# Supplementary Note: Substitutions in a Nanobody Modelled Against a DUF4224 Domain-Containing Protein

The target is a DUF4224 domain-containing protein from Chitiniphilus shinanonensis, and the binder is a nanobody; each chain is numbered sequentially.

Target sequence: MIRLDRERLREITGLQQRGAQVRWFKRHFGVELPCDQAGPILTEQAFEALVNKRCGIFAGAEGVQSARPRVHPRSR

Starting nanobody sequence: QVQLQESGGGLVQAGGSLRLSCAASGSTESITFMGWYRQAPGKQREFVAISSSRSSLYAGSVKGRFTISRDNAKNTVYLQMNSLEPEDTAVYYCNVMTVSSNYWGQGTQVTVSA

Structure prediction before any mutation:
Amino acid sequence: MIRLDRERLREITGLQQRGAQVRWFKRHFGVELPCDQAGPILTEQAFEALVNKRCGIFAGAEGVQSARPRVHPRSR
Amino acid sequence: QVQLQESGGGLVQAGGSLRLSCAASGSTESITFMGWYRQAPGKQREFVAISSSRSSLYAGSVKGRFTISRDNAKNTVYLQMNSLEPEDTAVYYCNVMTVSSNYWGQGTQVTVSA
Repeated sequence: MIRLDRERLREITGLQQRGAQVRWFKRHFGVELPCDQAGPILTEQAFEALVNKRCGIFAGAEGVQSARPRVHPRSR
Repeated sequence: QVQLQESGGGLVQAGGSLRLSCAASGSTESITFMGWYRQAPGKQREFVAISSSRSSLYAGSVKGRFTISRDNAKNTVYLQMNSLEPEDTAVYYCNVMTVSSNYWGQGTQVTVSA
């Protein structure tokens, strides 16, 4: 698992400061990421999981597909 | 309401290429992410690629073969799909996210024959 470095976090968020990046992830994904000198601590795989969760694709799902997204797809 | 217009799917032989497009219209918010998911028959919909600001992220199975790009002036995302394999056969769905909302296209079929 490869941690997103400072350059990748800047490219993803469009933001330079690590505090702003933490707030950006909270705003877009509702998560409070731990943070160190290099910024929010997040792997590429975990970022993919956050994106999937935002659009209703469940992490770790074993291929069970809701016939349609549930009544509240954005809540998953 | 955001409307998504997908195009570019089709039938291609293994080793071939296709380019998918998805144009988004009607958004009142800035679009944060534009990307692609796919679903093969009997399988769950899975992540393919996403573009965010100046960055792109790819599923491991397509990295090096697929390239996502985005034209912000047209709110359009593209997926250049090279070195296609039969396992890439799926319905490809455009996905667009704003801060508050998430939108899906209706899908475009990509079929890769051996």

All structures and binding effects below are computed, not measured, and would need laboratory experiments to confirm them.

## S55->G

Residue 55 lies in the second binding loop, CDR2. In the starting design, the S55 side chain rests against E11 and I12 on a target helix. This candidate replaces it with glycine, which has no side chain.

The substitution is predicted to be beneficial, and G55 is carried forward. The binder's backbone at G55 now hydrogen-bonds with the backbone of E11, a pairing previously made by the neighbouring binder residue R54. The S52 side chain also gains a hydrogen bond to the E11 backbone. A likely reason is that removing the side chain lets the loop come close to the helix.

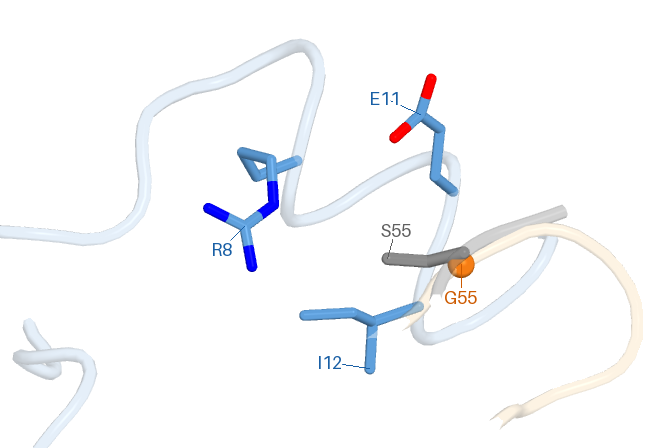
Close-up of S55->G, with the old side chain in gray, the new residue in orange and target residues R8, E11 and I12 in blue. Throughout, dashed lines are the polar contacts of just the one model drawn; the text counts only contacts that most of the models share.

## E29->S

E29 sits in CDR1 and has no steady contact with the target in the running best. The substitution exchanges its negative charge for a small, neutral, polar side chain.

The candidate shows a predicted loss, so E29 stays. S29 has no steady target contact either, and no other contact changes. The contacts therefore do not explain the result.

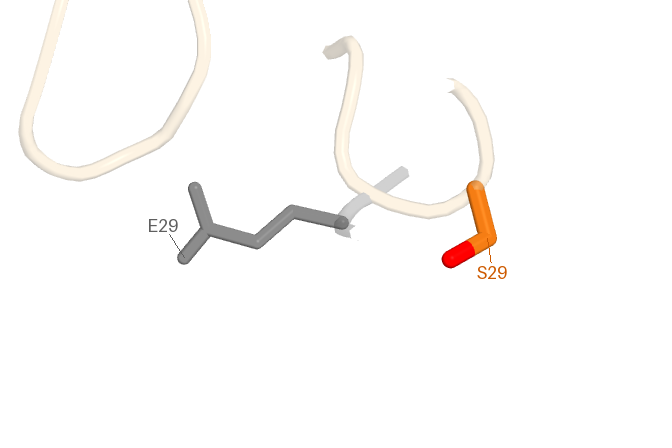
Close-up of E29->S, with the old binder laid onto the new pose and no target residue near enough to be drawn.

## G55->R

This candidate returns to position 55, where the glycine backbone pairs with the backbone of the target's E11. The substitution puts a long, positively charged side chain there.

Predicted affinity is much lower, and G55 is kept. The model finds no reliable placement for the variant, so no new contacts can be described. Arginine's bulk is a plausible cause at a position where the backbone lies against the target.

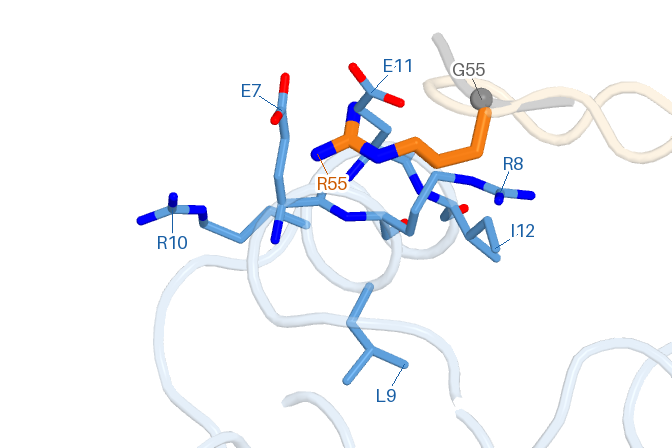
Close-up of G55->R, with the variant laid onto the earlier design's pose beside target residues E7, R8, L9, R10, E11 and I12.

## N102->A

N102 is in CDR3, where its side chain lies against C55 near the end of a target helix. Alanine keeps only a small stub of that side chain.

The substitution is predicted to be strongly deleterious, and N102 remains. A102 makes only faint contact with the target's R54, C55 and P69. The shorter side chain probably leaves this spot poorly filled.

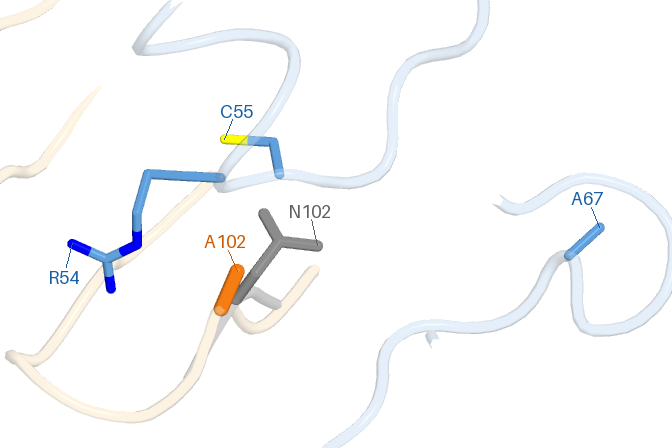
Close-up of N102->A, with target residues R54, C55 and A67.

## N102->F

Here the same asparagine, still resting against the target's C55, is replaced by a large aromatic residue.

The modelled interaction again gets much weaker, and the running best is unchanged. F102 keeps the contact with C55, but the neighbouring V99 loses its contacts with the target's R27 and H28. The V99 backbone gains a hydrogen bond to the target's R54, which evidently does not compensate. The ring may simply be too large for its surroundings.

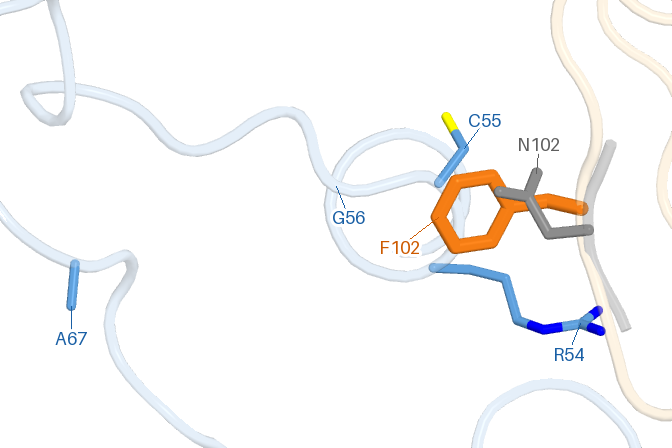
Close-up of N102->F, with target residues R54, C55, G56 and A67.

## G55->A

Alanine adds a single methyl group at G55, the residue whose backbone pairs with that of the target's E11.

Even this small substitution is predicted to be deleterious, so glycine stays. A55 touches E11 and I12, but the backbone pairing is gone, the pose shifts, and S52 no longer rests against I12. The inference is that even a small side chain holds the loop away from its preferred position.

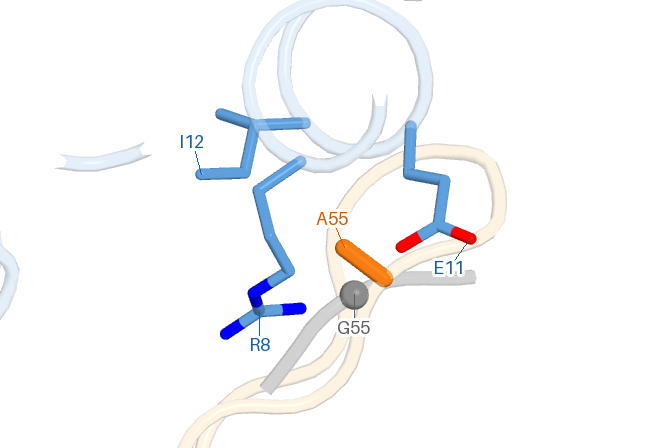
Close-up of G55->A, with target residues R8, E11 and I12.

## F33->L

F33, in CDR1, sits among the target's W24, F29 and F47. Leucine is also hydrophobic, but it is smaller and lacks the aromatic ring.

Predicted affinity increases, and L33 joins G55 in the running best. The contact list does not make the reason obvious: L33 only lightly meets the target's F29 and V51, I50 loses V51, and M97 and N102 both move off C55. In partial exchange, the N102 side chain forms a hydrogen bond to the backbone of the target's R54. The less bulky residue may relieve crowding, though this is only an inference.

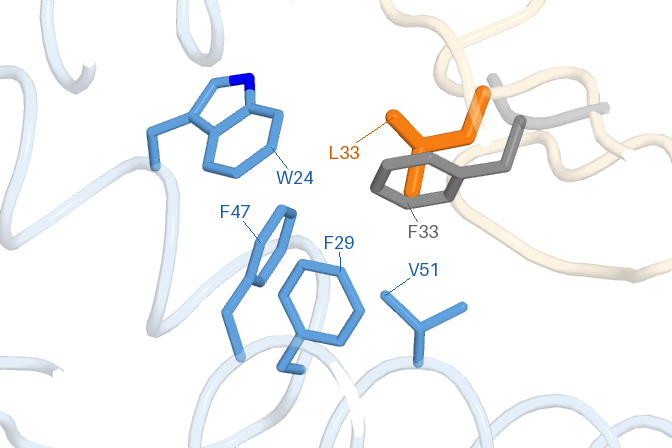
Close-up of F33->L, with target residues W24, F29, F47 and V51.

## M97->S

M97 lies in CDR3 and, in the running best, rests against the target's F29 and R54. The substitution replaces a long, greasy side chain with a short, polar one.

A large predicted loss follows, and M97 is retained. The model does not settle on a dependable pose, so replacement contacts cannot be assigned. Loss of hydrophobic surface is the likely explanation.

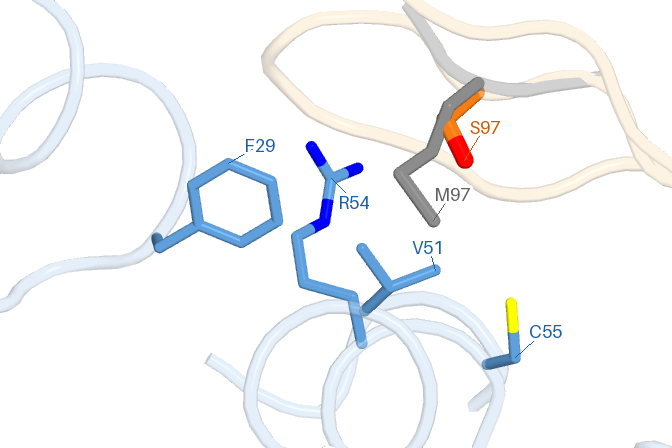
Close-up of M97->S, with the variant laid onto the earlier design's pose beside target residues F29, V51, R54 and C55.

## T32->N

T32, in CDR1, touches the target's W24 and H28 and also hydrogen-bonds to H28. Asparagine is polar too, but it lacks threonine's methyl group.

The candidate is predicted to bind less well, and T32 stays. N32 still touches H28, but the hydrogen bond and the W24 contact disappear. V99 also leaves H28. Meanwhile, L33 gains contact with the target's F29, and M97 and N102 regain C55, yet the prediction remains unfavorable. Threonine's mix of polar and hydrophobic character probably suits this pair of aromatic residues better.

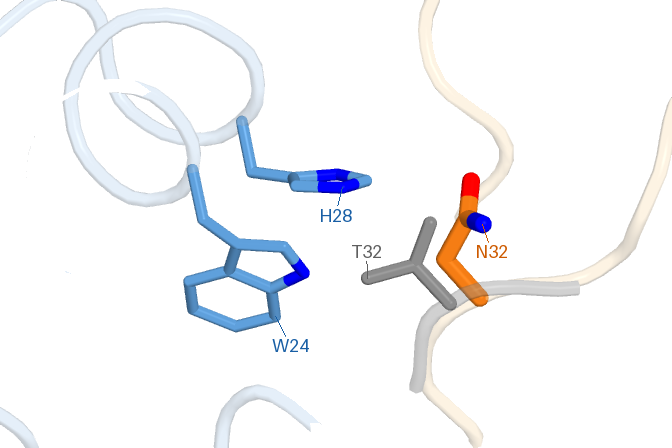
Close-up of T32->N, with target residues W24 and H28.

## S56->Q

At S56 in CDR2, the contact with the target comes from the binder's backbone, which hydrogen-bonds to R8. Glutamine brings a longer polar side chain.

The substitution is predicted to be neutral, and S56 is kept. The Q56 backbone makes the same hydrogen bond to R8. This fits a position where the backbone does the work and the side chain matters little.

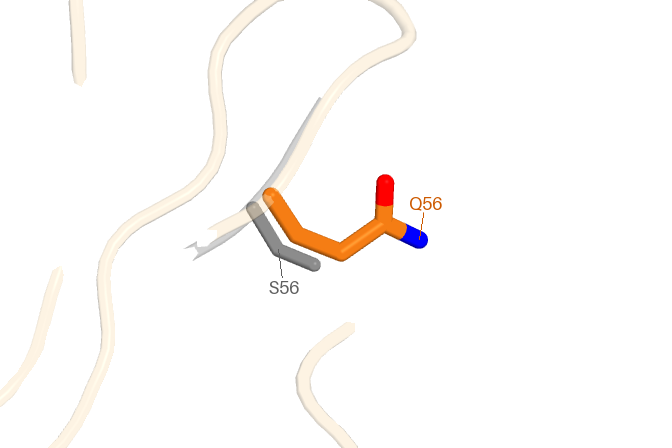
Close-up of S56->Q, with no target residue near enough to be drawn.

## G55->H

Histidine places a medium-sized ring at G55, where the backbone pairing with the target's E11 is still present in the running best.

This is a predicted loss, and glycine remains. H55 touches E11 and I12, but the pose shifts and the pairing with E11 passes back to the binder's R54. S53 gains a side-chain hydrogen bond to the E11 backbone as S52 loses its own. The S56 bond to R8 and the N102 bond to the target's R54 also vanish. Added bulk again seems the simplest explanation.

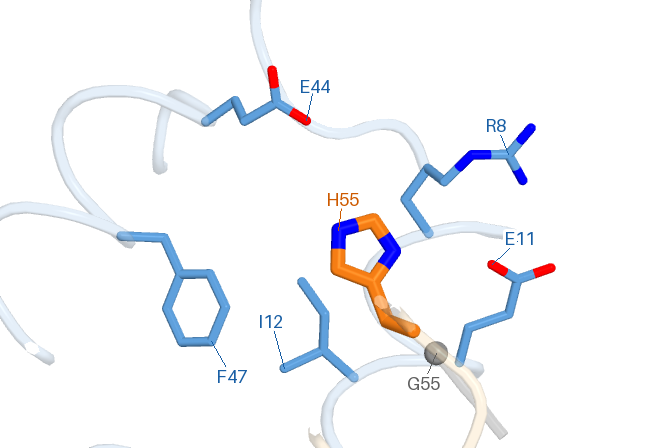
Close-up of G55->H, with target residues R8, E11, I12, E44 and F47.

## R54->I, T98->E and S101->K

This candidate combines three substitutions. The binder's R54, in CDR2, makes only slight contact with the target's R10, E11 and G14. T98 and S101, in CDR3, each use their backbone to hydrogen-bond to the target's R54.

Together they are predicted to be strongly deleterious, and none is adopted. I54 rests against E11 and G14, while E98 and K101 both keep their backbone bonds. I50 gains V51 and V99 gains a backbone bond to the target's R54, but T32 loses W24. The contacts hardly account for so large a drop, and the trial cannot say which substitution is responsible.

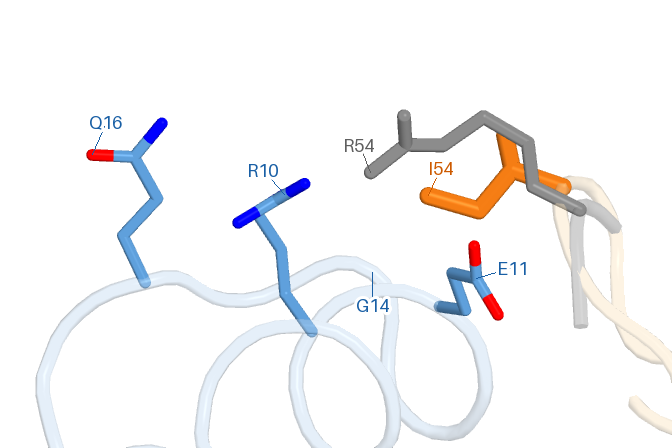
Close-up of R54->I, with target residues R10, E11, G14 and Q16.

## R54->N

Now the binder's R54, with its slight contacts to R10, E11 and G14, is changed alone. Asparagine is shorter and uncharged.

The predicted effect is essentially nil, and R54 is kept. N54 touches only E11. The arginine's charge and length seem to add little here, consistent with its loose contacts.

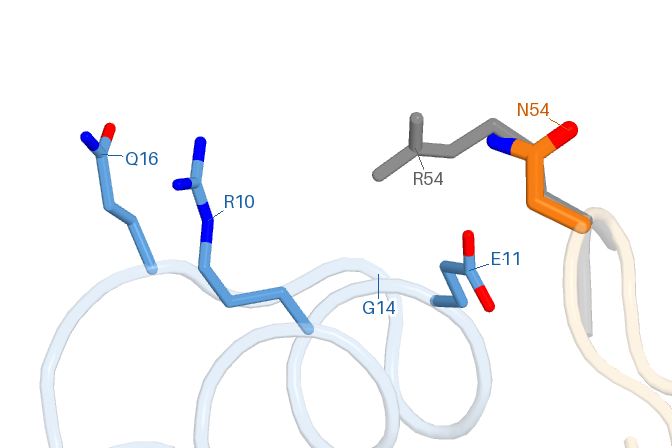
Close-up of R54->N, with target residues R10, E11, G14 and Q16.

## L57->F

L57, in CDR2, nestles against the target's E44, F47 and E48. Phenylalanine remains hydrophobic but is larger and aromatic.

Predicted affinity falls sharply, and L57 stays. F57 keeps F47 but exchanges the two glutamates for R8 and I12. I50 gains V51, whereas S52 loses its hydrogen bond to the I12 backbone and G55 loses its pairing with E11. The larger ring probably disturbs the neighbouring loop contacts.

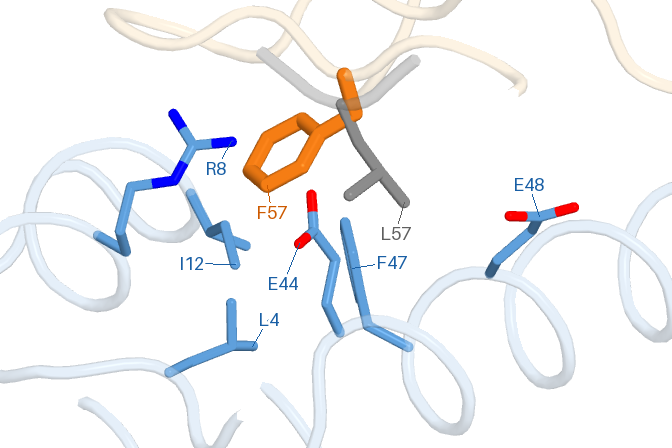
Close-up of L57->F, with target residues L4, R8, I12, E44, F47 and E48.

## G55->K

Lysine puts a long, positively charged chain at G55, in place of the glycine that pairs with the target's E11.

The modelled interaction becomes much weaker, and G55 is kept. No trustworthy pose emerges, so the lysine's contacts are unknown. Its size is again a reasonable suspect, and the nearby acidic E11 evidently does not rescue it.

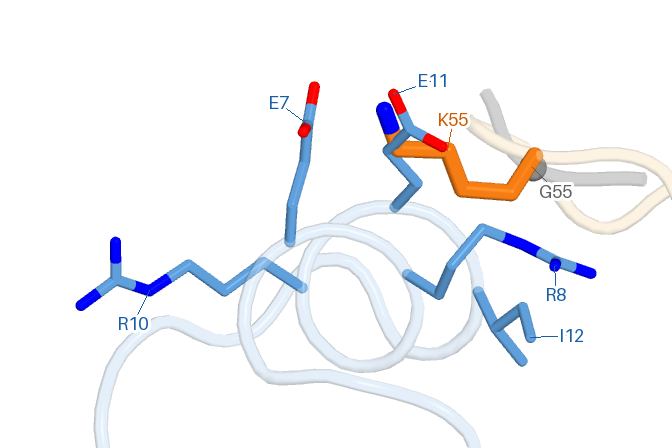
Close-up of G55->K, with the variant laid onto the earlier design's pose beside target residues E7, R8, R10, E11 and I12.

## Y58->H, M97->L and N102->V

Three substitutions arrive together. Y58, in CDR2, has no steady target contact. In CDR3, M97 rests against the target's F29 and R54, and the N102 side chain hydrogen-bonds to the R54 backbone.

The combination brings a predicted gain, and all three are carried forward with G55 and L33. H58 still has no steady contact. L97 and V102 both lie against the target's R54 and C55, and I50 regains V51, while W104 loses I57. Two hydrophobic side chains meeting the same patch may help, but the individual contributions cannot be separated.

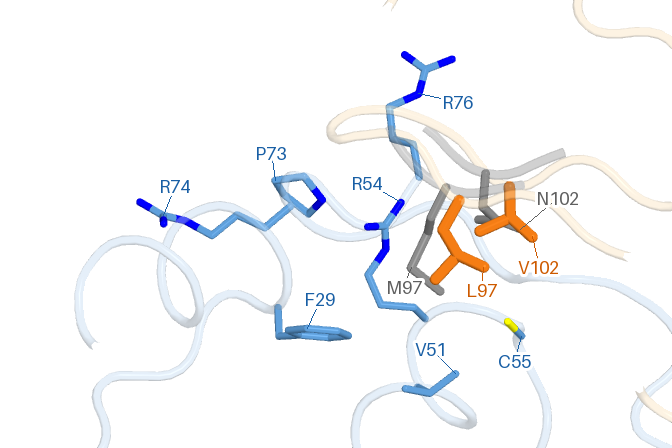
Close-up of M97->L and N102->V, with target residues F29, V51, R54, C55, P73, R74 and R76.

## L57->I, L97->G and S101->G

This candidate changes L57, which touches the target's E44, F47 and E48; L97, which touches R54 and C55; and S101, whose backbone hydrogen-bonds to the target's R54.

The set is predicted to be strongly deleterious, and the running best stands. The model gives no reliable pose, so new contacts cannot be read. Removing the L97 side chain sacrifices hydrophobic surface, but the loss cannot be assigned to any one substitution.

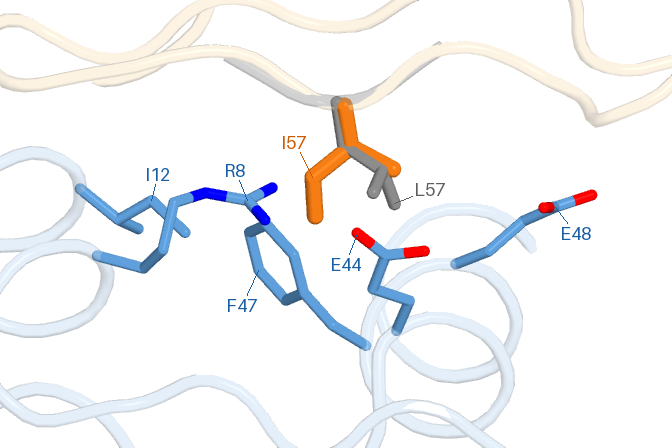
Close-up of L57->I, with the variant laid onto the earlier design's pose beside target residues R8, I12, E44, F47 and E48.

## Final design

The overall best is the design carrying F33->L, S55->G, Y58->H, M97->L and N102->V. Its predicted affinity is much higher than that of the starting nanobody.

Final nanobody sequence: QVQLQESGGGLVQAGGSLRLSCAASGSTESITLMGWYRQAPGKQREFVAISSSRGSLHAGSVKGRFTISRDNAKNTVYLQMNSLEPEDTAVYYCNVLTVSSVYWGQGTQVTVSA

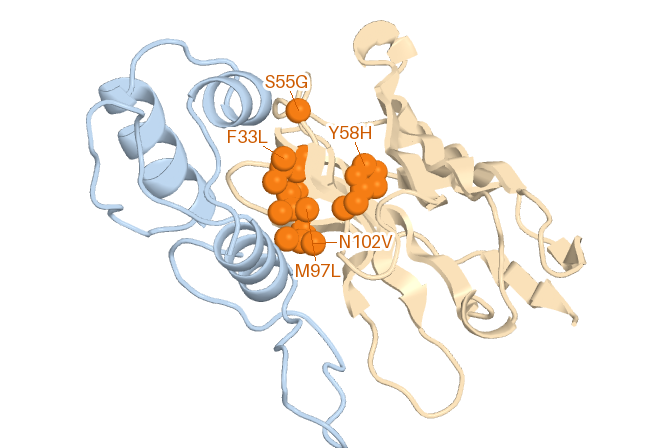
The whole final complex, with the target in pale blue, the binder in pale orange and the side chains that differ from the start as orange spheres.

## What this target wants from a binder

The predictions favor a close CDR2 approach to the target helix containing R8, E11 and I12. Position 55 gives the clearest lesson: glycine is preferred to serine, alanine, histidine, arginine and lysine, so side chains there are best avoided. Nearby, S52 supplies side-chain hydrogen bonds to the helix backbone, while position 56 contributes through its own backbone and tolerates glutamine. Position 54 accepts asparagine as readily as arginine.

At position 57, leucine suits the surface formed by E44, F47 and E48. Phenylalanine is strongly disfavored; isoleucine appears only in a failed combination, so its own effect is unknown.

In CDR1, the predictions favor leucine over phenylalanine at position 33, and threonine over asparagine at position 32, beside W24 and H28. Position 29 favors glutamate over serine for reasons the contacts do not reveal.

In CDR3, position 97 appears to need a hydrophobic side chain facing the target's R54 and C55. Serine is poor there, while leucine's benefit is known only in combination. Position 102 disfavors alanine and phenylalanine in the earlier background; valine succeeds later alongside other changes, hinting that intermediate size fits best. The backbones of T98 and S101 hold the target's R54, but their side-chain preferences remain unresolved because they were changed only in groups.